Q: What are the target and the starting binder?

A: The target is a bacterial UPF0033 domain-containing protein: MKEIKLVDARGLSCPEPVLMTQNAIKGLARGPVAVLVDTVTSRNNVSRIAERFGWRVRVEDQPDGSYRLVLDK

The starting design is a 92-residue minibinder: GEDLDLDEDDLKFFADIIADTLYDEMAEQGAMPGDDHDAQLEALIRSRLNTFFRFQGINRADQARFRSREVQTIKSKLKRKLREYRRRRRRA

Q: Where do they meet?

A: The binder's first two helices lie against target loop residues S13, C14 and P15 and a helical surface that includes E16, V18, L19, Q22, T41, N45, R48, I49 and R52. All structures and outcomes here are computational predictions, not measurements. Each variant is built on the best design so far and compared with it.

Q: What does I17Y do in the binder's first helix?

A: Predicted affinity decreases sharply. I17 rests against the target's N45 and R48, and with tyrosine no reliable complex emerges. The ring may be too bulky for that space.

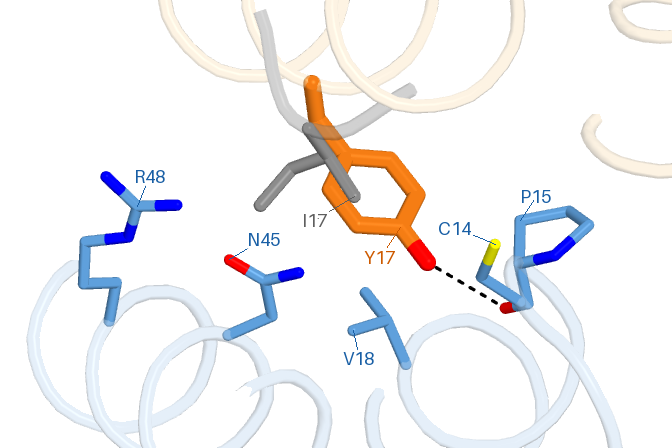
I17Y near target C14, N45 and R48, with the old side chain gray, the new one orange and target residues blue. These views use one predicted model apiece and draw its polar contacts as dashes; the discussion ignores those that don't recur across predictions.

Q: And I17N?

A: It is predicted to diminish binding greatly, with no dependable pose. Asparagine is close to isoleucine in size but polar, which suggests that nonpolar packing matters even beside the target's polar N45 and R48.

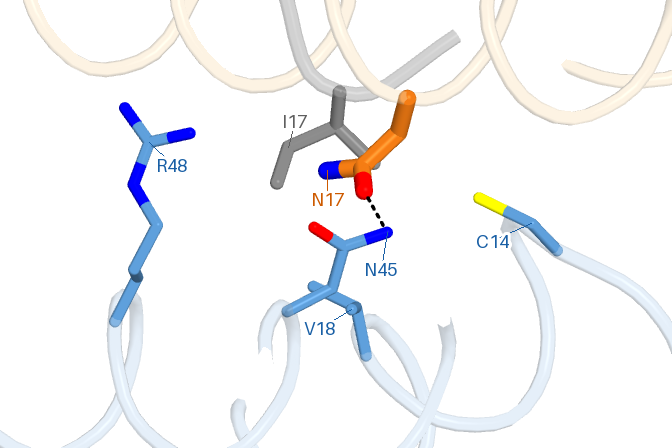
I17N beside target C14, V18, N45 and R48.

Q: What about F55A, in the second helix?

A: Predicted affinity decreases steeply. F55 covers the target's E16, L19 and M20, whereas alanine reaches only L19, and binder F14 also loses target Q22. A methyl group probably leaves too much of this patch uncovered.

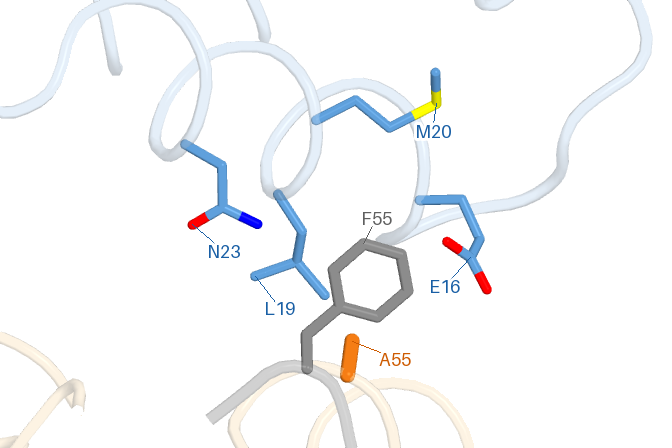
F55A with target E16, L19 and M20.

Q: How do F13Y and F14Q fare together?

A: The pair is predicted to diminish binding severely. Binder F13 lies on the target's R48, I49 and R52, and F14 on P15, V18, L19 and Q22. The variant has no trustworthy pose. Both substitutions add polarity to a greasy contact, but this variant cannot apportion the blame.

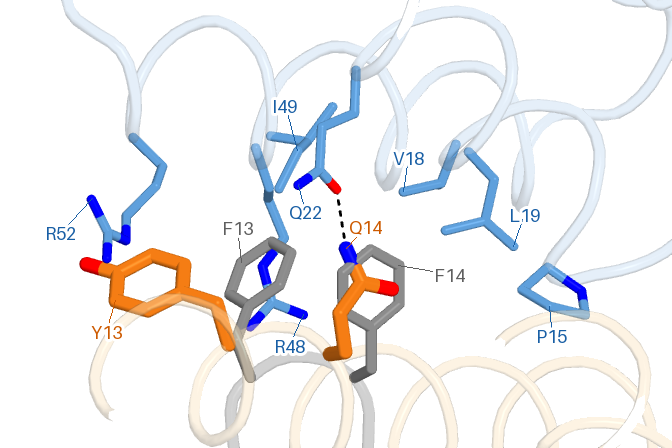
F13Y and F14Q among target V18, L19, R48, I49 and R52.

Q: What happens with F13N plus D20S?

A: There is a large decrease in predicted affinity, and the binder's placement becomes uncertain. The variant gives up both the F13 ring and D20's salt bridge to target R48. Either loss could matter.

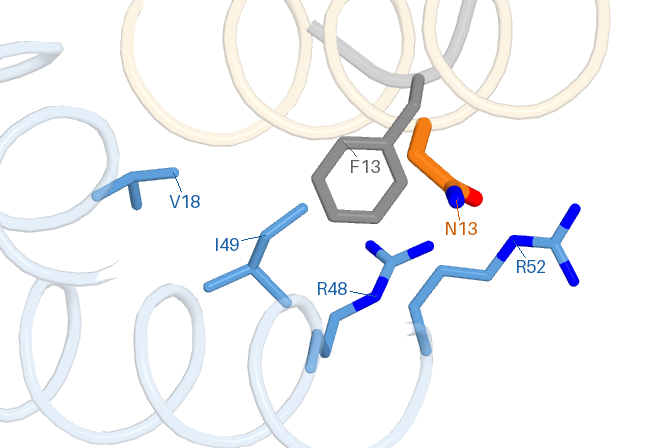
F13N near target R48, I49 and R52.

Q: What if F13M is the only substitution?

A: Predicted affinity decreases drastically, again without a credible pose. Methionine is hydrophobic but flexible, so a flat, rigid ring may be what fits against target I49 and the two arginines.

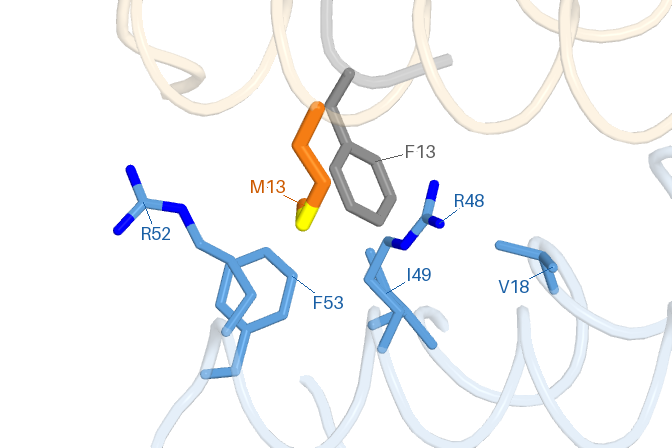
F13M facing target R48, I49 and R52.

Q: And F52H with F55A?

A: Together they are predicted to diminish binding strongly. Binder H52 keeps F52's contact with target L19 and adds packing and hydrogen bonds with E16, but A55 makes no lasting contact. The binder shifts, picking up target C14, I49 and F53 while its T51 leaves P15. F55A is costly alone, so histidine's own effect is unclear.

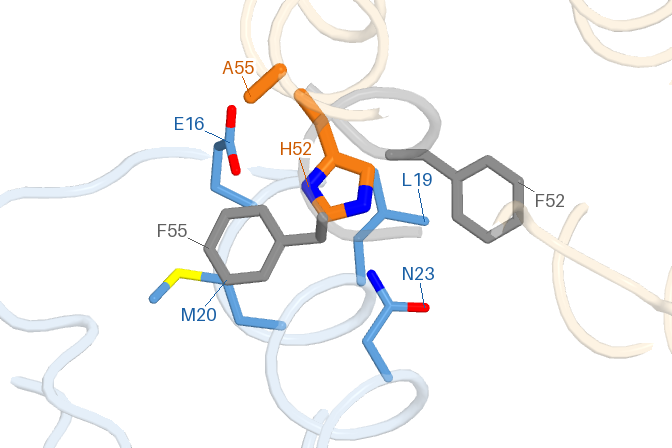
F52H and F55A near target E16 and L19, with the old binder laid onto the new pose.

Q: What does F13Y do alone?

A: Predicted affinity decreases heavily, and no convincing complex forms. Tyrosine only adds a hydroxyl to the ring that meets target R48, I49 and R52, so the site may lack room or a partner for that group.

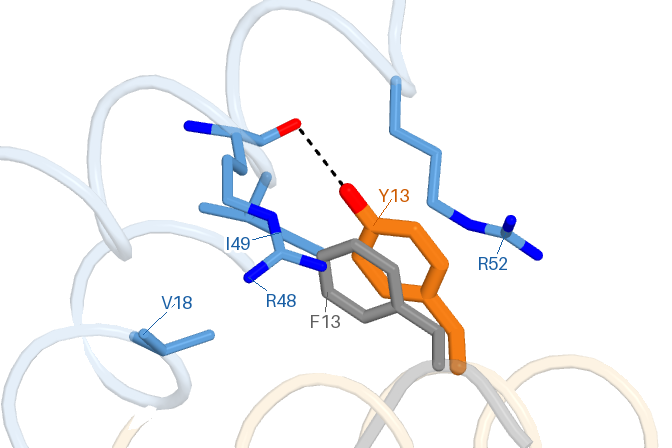
F13Y against target R48, I49 and R52.

Q: How about I17A?

A: It is predicted to diminish binding, though less than tyrosine or asparagine there. Alanine loses target R48 and only grazes C14 and N45. Binder E25 gains a hydrogen bond to target S13 and binder R48 meets P15, but F13 loses target R52 and F14 loses Q22. A small nonpolar group seems to fit without filling the space.

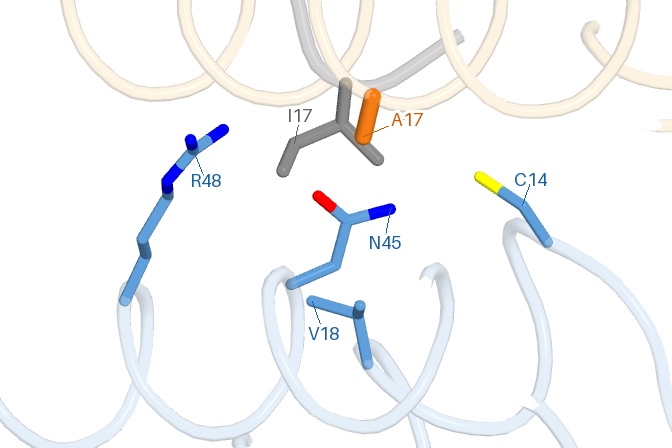
I17A near target C14, N45 and R48.

Q: What is the effect of Q56K, in the second helix?

A: Predicted affinity increases, and this becomes the best design so far. Glutamine only brushes the target's L19 and Q22, while lysine hydrogen-bonds to Q22. Its longer reach plausibly makes that bond possible.

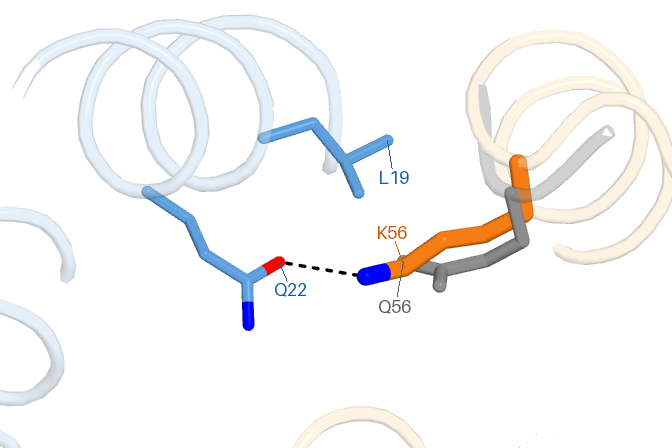
Q56K beside target L19 and Q22.

Q: And D10E, in the first helix?

A: Predicted affinity is essentially unchanged, and D10 stays. Binder D10 pairs with target R52 in the starting design but now hydrogen-bonds to Q22. Glutamate makes the same bond, so the extra length seems unimportant.

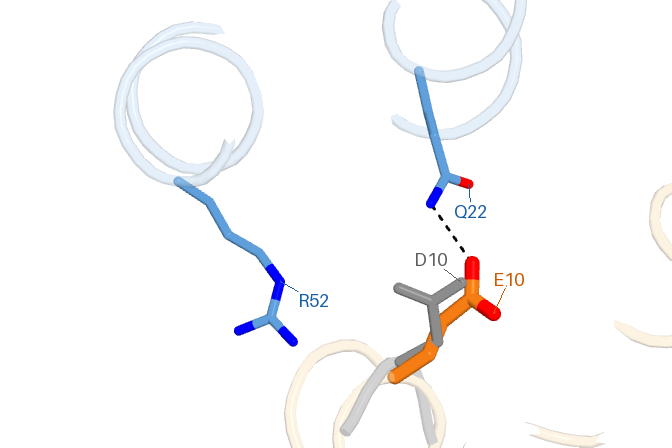
D10E with target Q22 and R52.

Q: What about F52Y with F55L?

A: The combination is predicted to boost binding, and both substitutions join K56 in the best design so far. Binder Y52 sits on target L19 as phenylalanine did, and L55 keeps E16 and L19 while releasing M20. Elsewhere, binder D24 gains a hydrogen bond to target T41. A subtle reseating may be responsible, but this variant cannot credit either substitution.

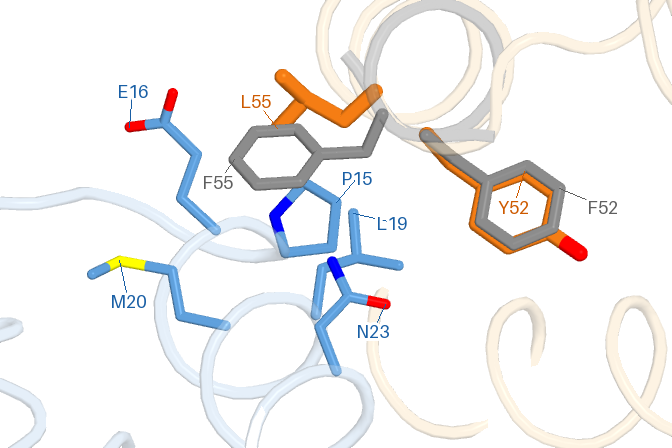
F52Y and F55L near target P15, E16, L19 and M20.

Q: What follows from D10S with L55I?

A: Predicted affinity decreases. Serine trades D10's hydrogen bond to target Q22 for glancing contact with Q22 and R52, while I55 touches E16 and L19 just as leucine does. The missing bond or isoleucine's poorer fit in a helix could each contribute.

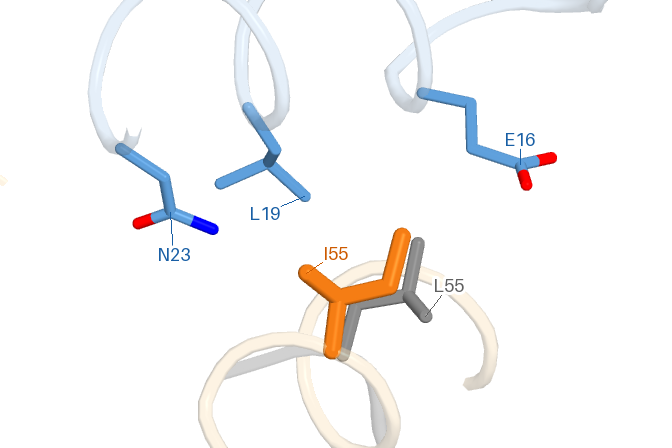
L55I beside target E16 and L19.

Q: And Y52L?

A: This is predicted to diminish binding. Leucine keeps target L19 and adds P15, but binder F14 and K56 both lose target Q22, and D24 loses its bond to T41. Tyrosine may help position the binder for those other contacts.

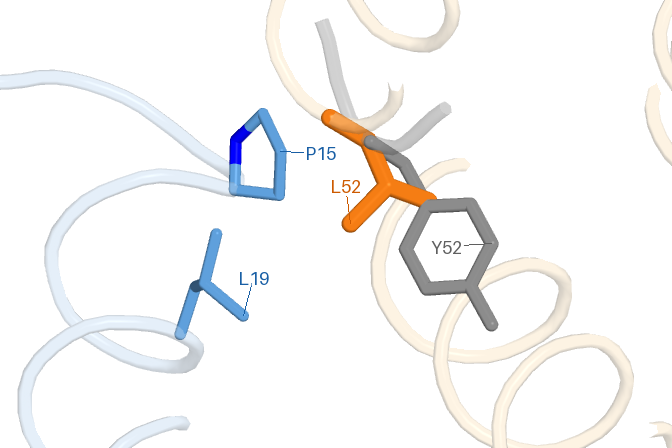
Y52L next to target P15 and L19.

Q: What does L44D do, in the second helix?

A: Predicted affinity stays about level, and L44 is retained. Neither side chain has a persistent contact with the target, which probably explains the indifference.

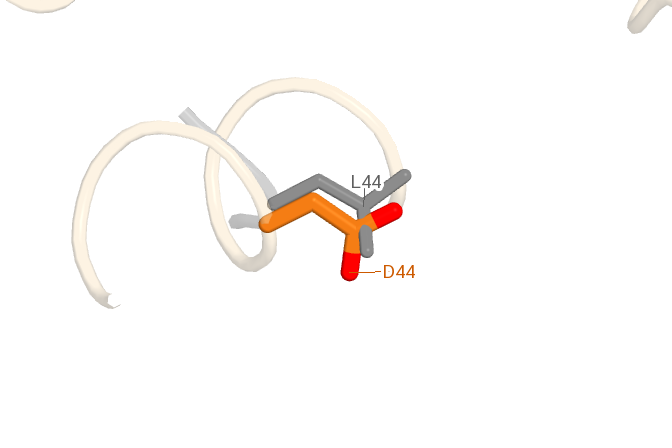
L44D, with no target residue close enough to be drawn.

Q: What about Y52F, with L55 in place?

A: Predicted affinity decreases. Both rings lie on target L19, though binder F14 loses target Q22. This isolates a benefit from tyrosine's hydroxyl in this background, but the contacts show no partner for it and leave the reason open.

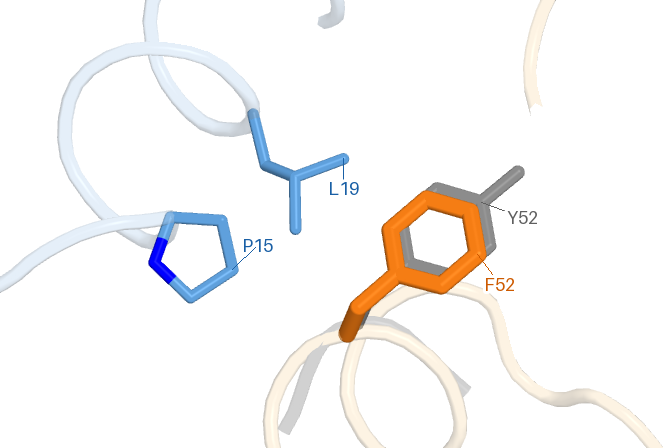
Y52F by target P15 and L19.

Q: How does I17N behave in the present background?

A: It is predicted to diminish binding greatly, as before. Isoleucine's packing on target N45 and R48 gives way to an unreliable pose, so the second-helix substitutions do not appear to compensate.

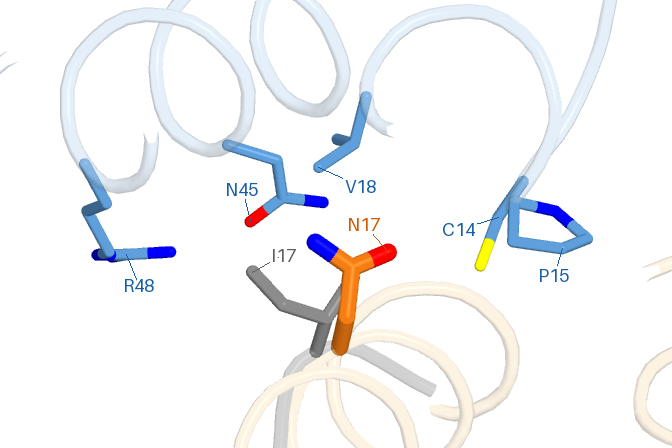
I17N near target C14, P15, N45 and R48.

Q: And K56E?

A: A decrease in affinity is predicted. Glutamate, like lysine, touches target L19 and hydrogen-bonds to Q22, while binder D10 swaps Q22 for a salt bridge with target R52. The reversed charge may be responsible, although the contacts alone do not explain the loss.

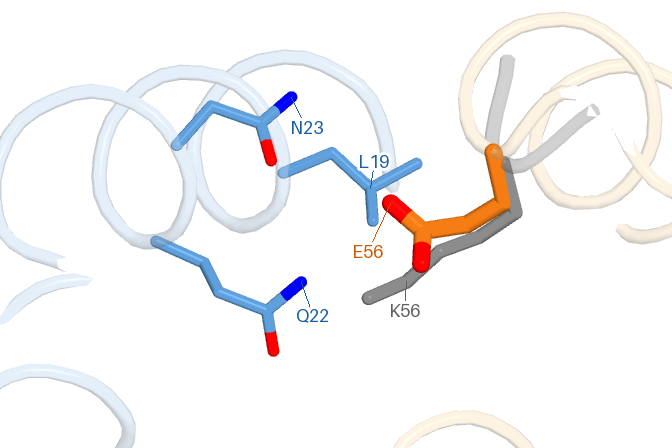
K56E beside target L19, Q22 and N23.

Q: Which design is best overall?

A: The one carrying F52Y, F55L and Q56K. Its predicted affinity is far higher than the starting design's, and its interface is modelled with confidence.

Its sequence is: GEDLDLDEDDLKFFADIIADTLYDEMAEQGAMPGDDHDAQLEALIRSRLNTYFRLKGINRADQARFRSREVQTIKSKLKRKLREYRRRRRRA

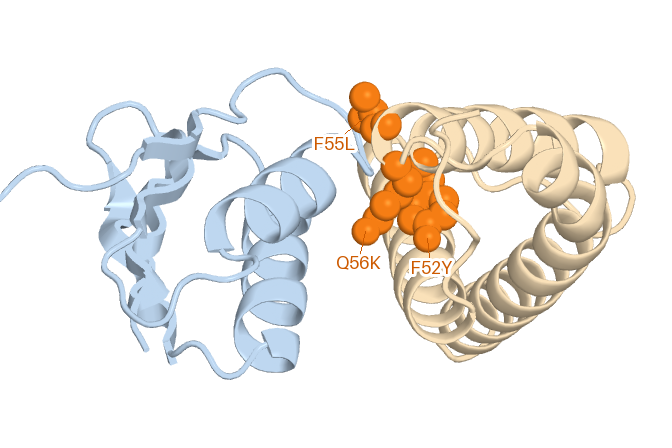
The final complex, with the target pale blue, the binder pale orange and side chains that differ from the start as orange spheres.

Q: What does this target want from a binder?

A: On the first helix, the predictions favor phenylalanine at 13, against target R48, I49 and R52, and isoleucine at 17, against N45 and R48. F14 covers target P15, V18, L19 and Q22, though it is never changed alone. Around them, position 10 accepts either acid for bonding to target Q22, D20 pairs with target R48, T21 bonds to N45 and D24 to T41. The individual worth of those last three is untested.

On the second helix, the predictions favor tyrosine at 52 and a sizeable hydrophobic residue such as leucine at 55, both on target L19, with lysine at 56 reaching Q22. Binder R48 bonds to the backbone of target C14, and position 44 seems to matter little.

They disfavor tyrosine or methionine at 13, a bulky, polar or tiny residue at 17, leucine or phenylalanine in place of Y52, alanine at 55 and glutamate at 56.